Substitutions in a minibinder against a cyanobacterial 2Fe-2S protein

A tyrosine, offering both an aromatic face and a hydrogen-bonding hydroxyl, marks the site studied here on a 2Fe-2S iron-sulfur cluster-binding protein from Cyanophyceae. All structures are predicted, and every verdict on binding is computed from them rather than measured.

Target sequence: MSVNIKFVLPSGETFLLSGEEGESLLQLKQSYPSELNDLECACEGSLACSTCHVIVDKIHYPMTGEISDEENDMLDLAPKVTATSRLGCQVKLTKQLEGAIFTIPSNNRNTSLSSR

Starting minibinder: GPGSENLSPAMRRLVEIIKRRIPEVDVNDEAEMRAFAREAFAFAREHPELHTRRAIRKGFAQALAERGIPFTPRMQLHQNEFLEYFLEEVENQ

In silico complex, binder last:
Amino acid sequence: MSVNIKFVLPSGETFLLSGEEGESLLQLKQSYPSELNDLECACEGSLACSTCHVIVDKIHYPMTGEISDEENDMLDLAPKVTATSRLGCQVKLTKQLEGAIFTIPSNNRNTSLSSR
Amino acid sequence: GPGSENLSPAMRRLVEIIKRRIPEVDVNDEAEMRAFAREAFAFAREHPELHTRRAIRKGFAQALAERGIPFTPRMQLHQNEFLEYFLEEVENQ
């Protein structure tokens, strides 16, 4: 039913959050907009951006589900991509992800161009 | 297209290296994975068209397909690690 997961923010701050099985990390961000403000999700799951990029701990990465060619193509263009990167809008919570750690990479919002 | 697997000679040979090595490598052993990537790069050094994420991902996926190995999320992790180590070799020349 509910699944407990941890997010590590670019600041190093961490949040232990609770989501429901079947929710994507995009839906979780919508439930915790203040805590997950750094997870932009600009394209709202359409695979037209990489701003929902998260880095998954190595133990839980294989449990996050299959990755489509479309997601792989978008990840190949993402800044700071790693071997365990996913687009959060494509990751749905399951009981297997209990205790998983998702790290939000820094500068997900292209802050150098916006000077914010 | 008919056969779809009209790979360049360089890509074909890269695919064969990956096919031979996949069953031999302990994918949880970083040193073995790095040695695997170095062997592939030693061949690909003279083939700069193979130095892109798309090319390496294609070679790895083709090798899995030819061996009948399902492309699971776990295998995606191994592909990503191989790609990361390979591109480190490209950057180090």

The binder's third helix faces the target's acidic Asp73 and Asp76, while its fourth lies across that tyrosine, Tyr61, and its neighbours. Each mutant is made from, and compared with, the baseline, meaning the best design so far. Substitutions always refer to the binder.

1. Q76H and L77I alter a glutamine resting on the target's Ile67 and a leucine lying against its Lys58, Tyr61 and Ala83. Predicted affinity decreases. The mutant cannot be placed reliably, so contacts offer no explanation.

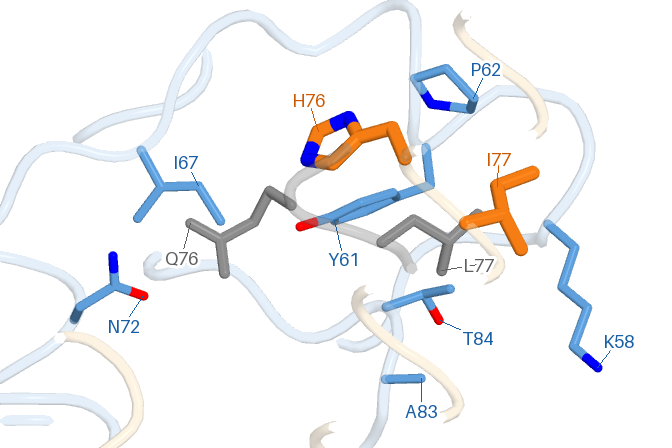
Q76H and L77I near target Lys58, Tyr61, Ile67 and Ala83, with old side chains gray, new ones orange and target residues blue. Throughout, dashed lines are the polar contacts of just the one model drawn; the text counts only contacts that most of the models share.

2. L77F is paired with N80H, which replaces an asparagine hydrogen-bonded to the target's Tyr61 and Ala83 backbone. The pair is predicted to weaken binding. The pose is uncertain, although two larger rings might plausibly crowd this surface.

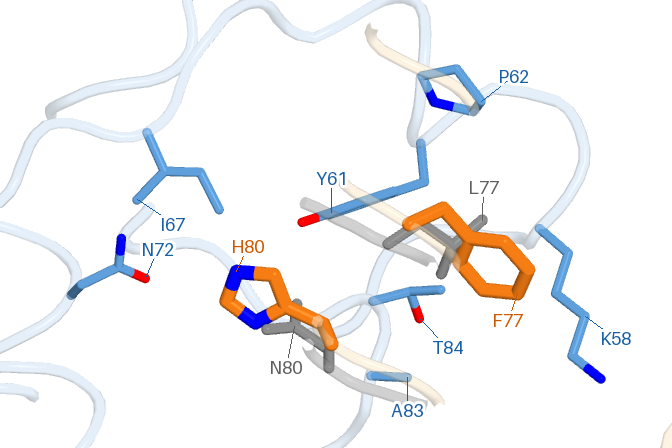
L77F and N80H beside target Lys58, Tyr61 and Ala83.

3. R53Y, R54N and L77R replace the same leucine and two arginines, which respectively touch the target's Asp76 and form a salt bridge with its Asp73. Predicted affinity decreases sharply. No dependable pose emerges, but removing positive charge opposite these aspartates may contribute.

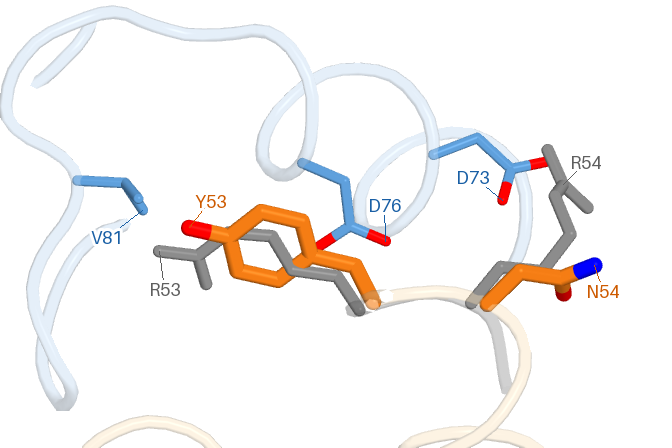
R53Y and R54N, overlaid on the earlier pose, with target Asp73, Asp76 and Val81.

4. A61K, R74E and E84V change an alanine without steady contact, an arginine against the target's Pro62, and a glutamate grazing its Thr82 and Ala83. This mutant is expected to be a much stronger binder and becomes the baseline. Lys61 brushes target Asp69, Glu74 keeps the proline contact, and Val84 settles against Ala83; the binder's Gln76 also gains a hydrogen bond to Tyr61. Valine probably suits the alanine's methyl group better than a carboxylate does, though no substitution is isolated.

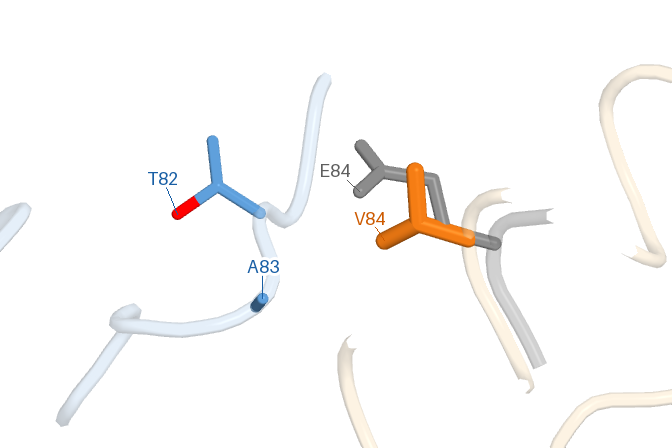
E84V beside target Thr82 and Ala83.

5. R54Q, E74F and E81Q alter the binder's partners for the target's Asp73, Pro62 and Lys58, respectively. Together they are predicted to weaken binding. Phe74 still meets the proline, but the salt bridges to Asp73 and Lys58 disappear. New hydrogen bonds, from Gln54 to target Asp76 and from the binder's Val27 backbone to Lys58, apparently fail to compensate.

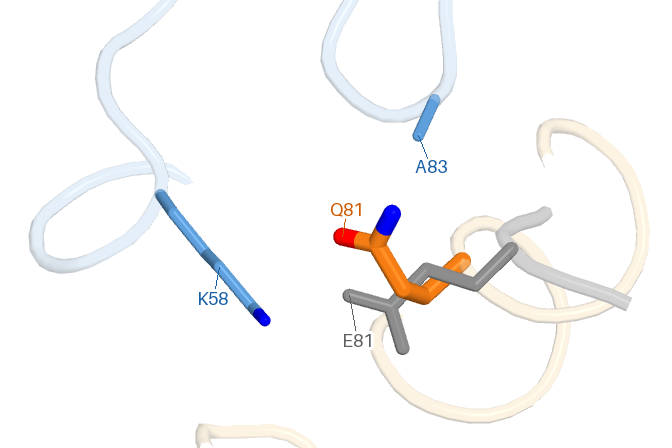
E81Q beside target Lys58 and Ala83.

6. L77M alone changes the leucine that touches the target's Lys58, Tyr61 and Ala83. Predicted affinity decreases. Methionine retains the first two partners but trades Ala83 for target Thr84, suggesting that shape matters here as well as hydrophobicity.

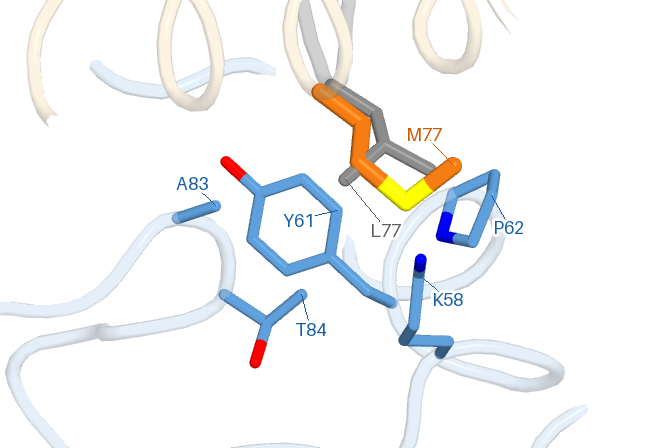
L77M among target Lys58, Tyr61, Ala83 and Thr84.

7. R45K, L77F and V84E change a residue without steady contact, the same leucine, and the valine on the target's Ala83. A much weaker binder is expected. Phe77 keeps the leucine's partners and adds target Thr84, and Glu84 still meets Ala83, but the binder's Glu81 loses its salt bridge to Lys58. The ring may disturb that pairing.

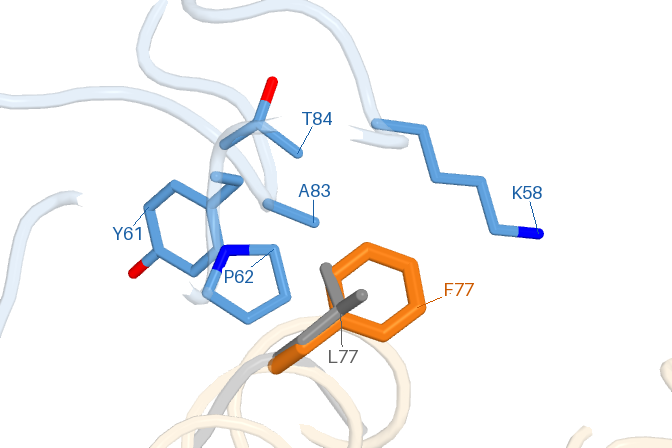
L77F among target Lys58, Tyr61, Ala83 and Thr84.

8. F71M, E74Q and V84F replace a loop residue with no stable contact and the side chains resting on the target's Pro62 and Ala83. The combination is predicted to weaken binding. Gln74 only skims the proline, Phe84 finds no lasting partner, and the binder's Gln76 loses its bond to Tyr61. These losses probably share the cost.

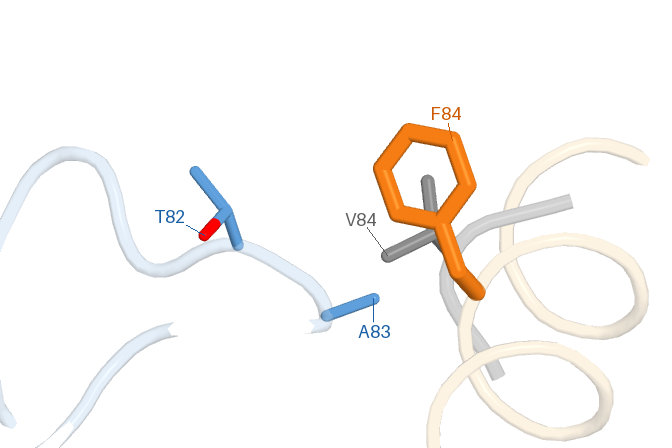
V84F near target Thr82 and Ala83.

9. Q76N shortens the glutamine that contacts the target's Tyr61 and Ile67, while V84P replaces the valine on its Ala83. Predicted affinity decreases. Asn76 keeps both partners and adds a hydrogen bond to target Asn72, yet Pro84 makes no steady contact and the binder's Asn80 loses its bond to Tyr61. Proline lacks a backbone amide hydrogen and may distort the helix.

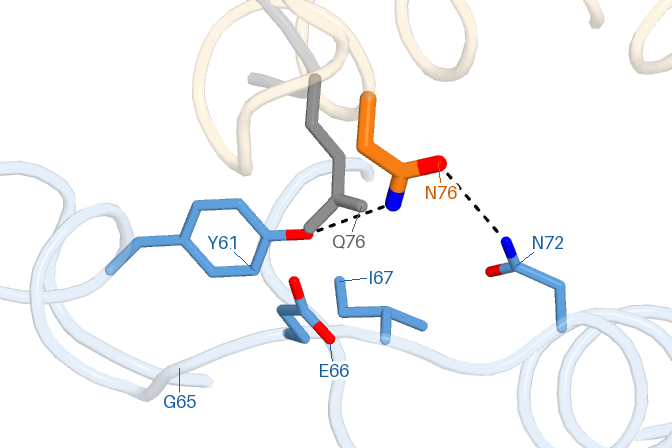
Q76N with target Tyr61, Ile67 and Asn72.

10. E74N, L77Y and N80Y alter residues that together cover the target's Pro62, Lys58, Tyr61 and Ala83. Binding is predicted to weaken greatly. Asn74 scarcely reaches the proline, and both new tyrosines miss Ala83. Tyr80 lies against target Tyr61 and Ile67 and bonds to Asn72, while the binder's Gln76 loses Tyr61 and Ile67 and its Arg57 switches from Asp76 to Asp69. The bulky rings seem to displace established interactions.

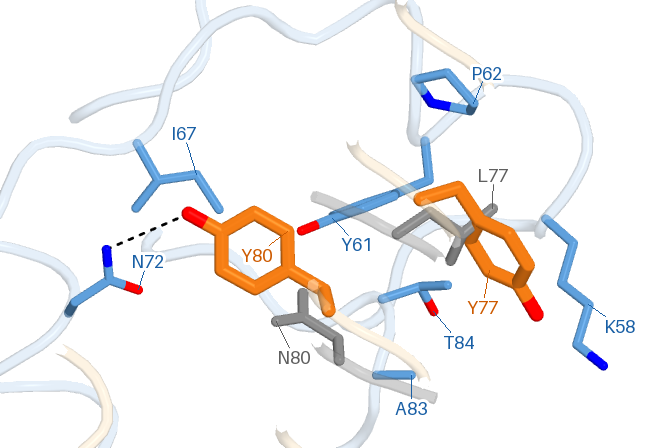
L77Y and N80Y with target Lys58, Tyr61, Ile67, Asn72 and Ala83.

11. L83V shortens a fourth-helix leucine that has no steady contact with the target. Predicted affinity increases, and the substitution joins the baseline. Valine makes no such contact either, so the interface does not explain the gain; an effect on the binder's own packing is possible.

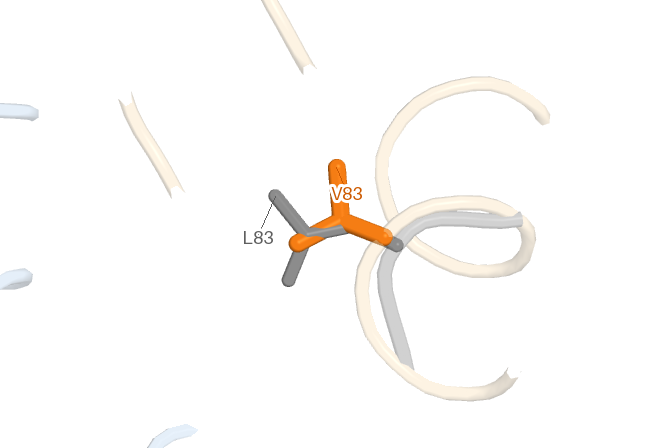
L83V, with no target residue close enough to be drawn.

12. P73V replaces the binder proline that sits against the target's Pro62. This single change is predicted to weaken binding severely. The resulting pose is unreliable, but proline's rigid ring may be needed to shape the helix or to fit the opposing ring.

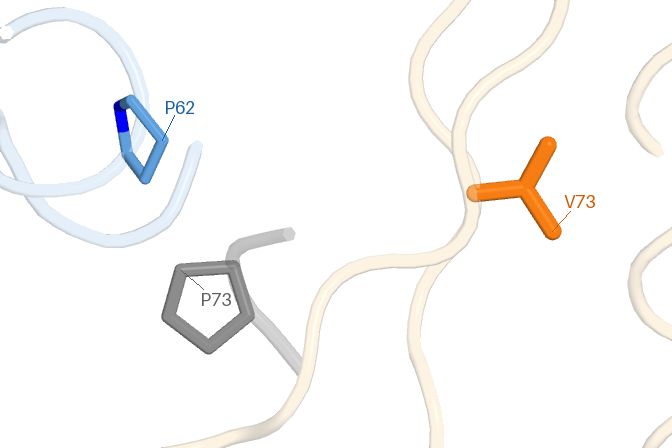
P73V, overlaid on the earlier pose, beside target Pro62.

13. E74Y and Q76R change the glutamate on the target's Pro62 and the glutamine contacting its Tyr61 and Ile67. The mutant is expected to be a stronger binder, and both substitutions are carried forward. Tyr74 rests on the proline, while Arg76 preserves the glutamine's contacts and adds a hydrogen bond to the target's Gly65 backbone. That longer reach may outweigh repulsion from nearby target Arg86, though the tyrosine could also account for the gain.

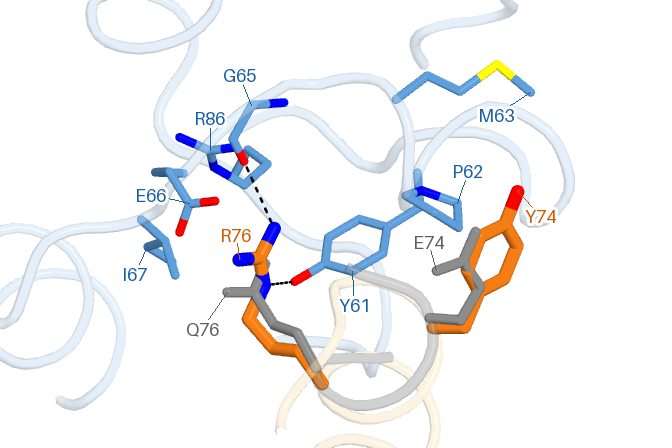
E74Y and Q76R with target Tyr61, Pro62, Gly65, Ile67 and Arg86.

14. R54Y and R57T remove the arginines paired with the target's Asp73 and Asp76, and L77F replaces the leucine on its Tyr61. Predicted affinity decreases steeply. With no trustworthy pose, the lost charges and the added bulk both remain possible causes.

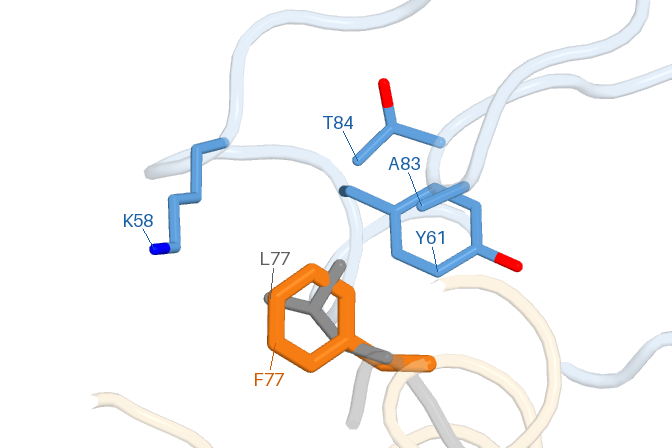
L77F near target Lys58, Tyr61, Ala83 and Thr84.

15. L77I, now on its own, puts an isomer in place of the leucine against the target's Lys58, Tyr61 and Ala83. The result is expected to be a far weaker binder. Isoleucine gains target Pro62 and Thr84 but, like methionine, loses Ala83. Branching next to the backbone probably fits this spot poorly and is also less favorable in a helix.

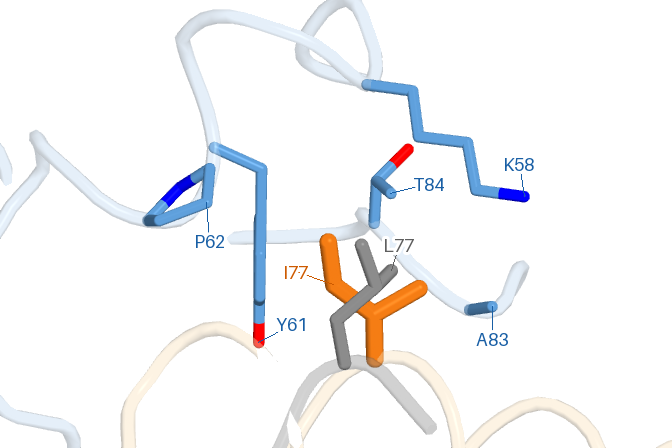
L77I among target Lys58, Tyr61, Pro62, Ala83 and Thr84.

16. R53V, R57S and P73W replace two arginines, both now salt-bridged to the target's Asp76, and the proline on its Pro62. They are predicted to weaken binding greatly. No credible placement is found. Because changing that proline alone was already costly, the arginines' share is unclear.

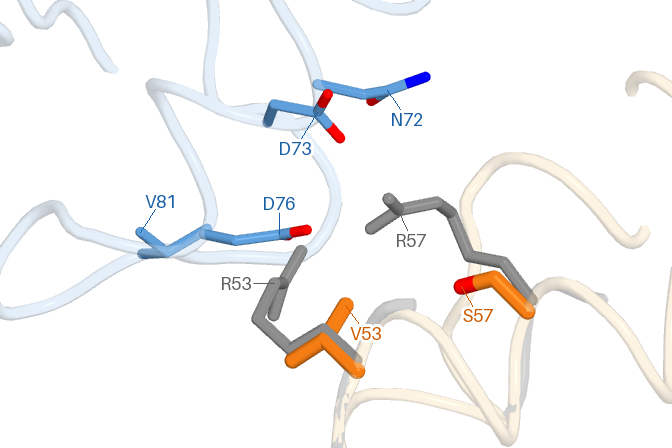
R53V and R57S, overlaid on the earlier pose, with target Asn72, Asp73, Asp76 and Val81.

17. L77E and V84A change the leucine on the target's Tyr61 and the valine, which now leans on its Thr82. Predicted affinity decreases substantially. The binder shifts, leaving Glu77 without a steady partner and Ala84 with only glancing contacts, and it loses both its hold on target Pro62 and the salt bridge to Asp73. A charge is probably unwelcome where leucine was seated.

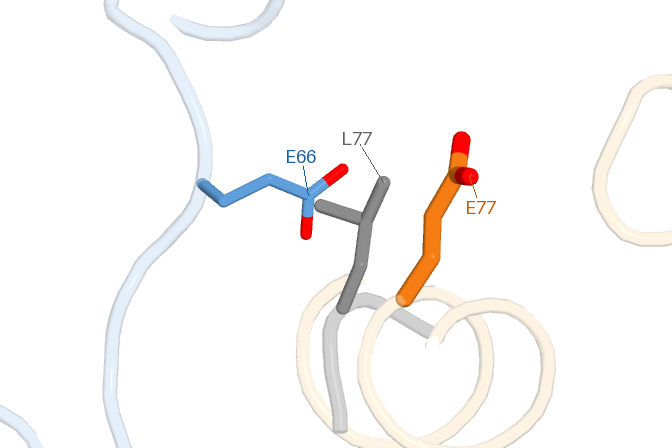
L77E near target Glu66, with the old binder overlaid on the new pose.

18. P9A and K61R alter residues currently without steady contacts, while L77R replaces the leucine on the target's Tyr61. A much weaker binder is again expected. The pose moves off target Pro62, and Arg77 merely grazes Glu66. Salt bridges from Arg61 to target Asp69 and from Arg57 to Asp73 appear unable to make up for the lost hydrophobic seat.

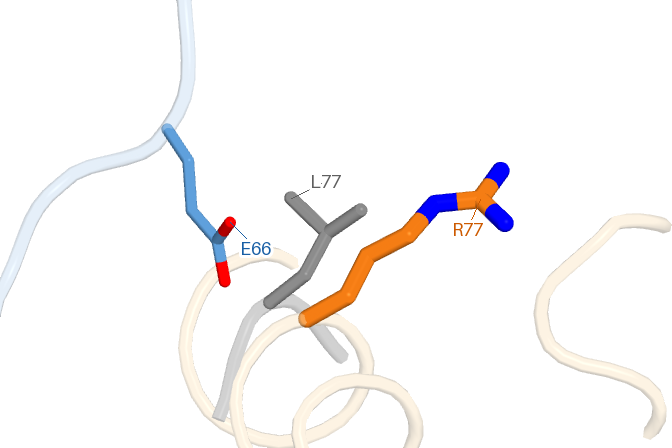
L77R near target Glu66, with the old binder overlaid on the new pose.

19. M11E and K19A change first-helix residues with no stable target contact, and L77F replaces the leucine beside the target's Lys58. Predicted affinity decreases greatly. As in mutant 7, phenylalanine adds target Thr84 while the binder's Glu81 loses Lys58. The recurrence points to the ring, although the first-helix substitutions may also matter.

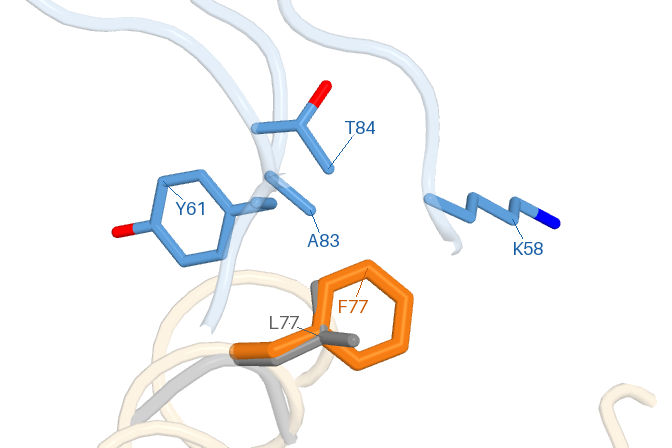
L77F with target Lys58, Tyr61, Ala83 and Thr84.

The best design overall is mutant 13, which differs from the start by A61K, R74Y, Q76R, L83V and E84V. It is expected to be a much stronger binder, and its interface is modelled with confidence.

Best design: GPGSENLSPAMRRLVEIIKRRIPEVDVNDEAEMRAFAREAFAFAREHPELHTRRAIRKGFKQALAERGIPFTPYMRLHQNEFVVYFLEEVENQ

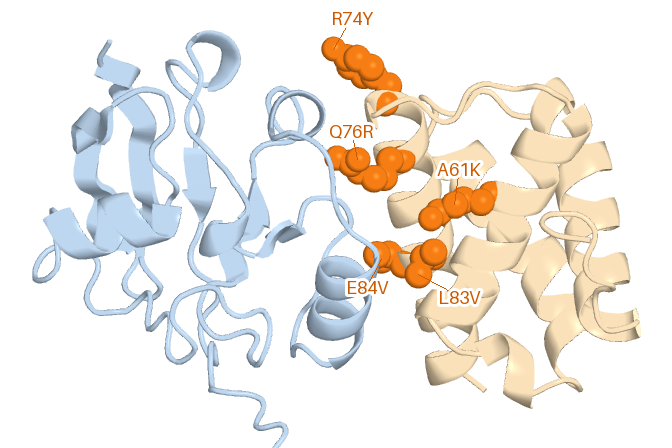
The whole final complex, with the target pale blue, the binder pale orange and side chains that differ from the start as orange spheres.

The predictions favor a closely fitted hydrophobic center surrounded by polar partners. On the binder, position 77 calls for leucine against the target's Lys58, Tyr61 and Ala83, and position 73 for proline against its Pro62; single substitutions support both. The remaining interface preferences rest on combined changes. They favor Asn80 bonding to the target's Tyr61 and Ala83 backbone, Glu81 pairing with its Lys58, and arginines at 53, 54 and 57 facing its Asp73 and Asp76. Binder position 76 suits a long hydrogen-bond donor such as arginine, 84 a compact nonpolar valine, and 74 accepts tyrosine against the target's proline. Valine at binder position 83 helps without steady contact. The predictions argue against rings, charges or even close relatives of leucine at 77, larger rings at 80, proline at 84, and neutralizing the residues that form salt bridges.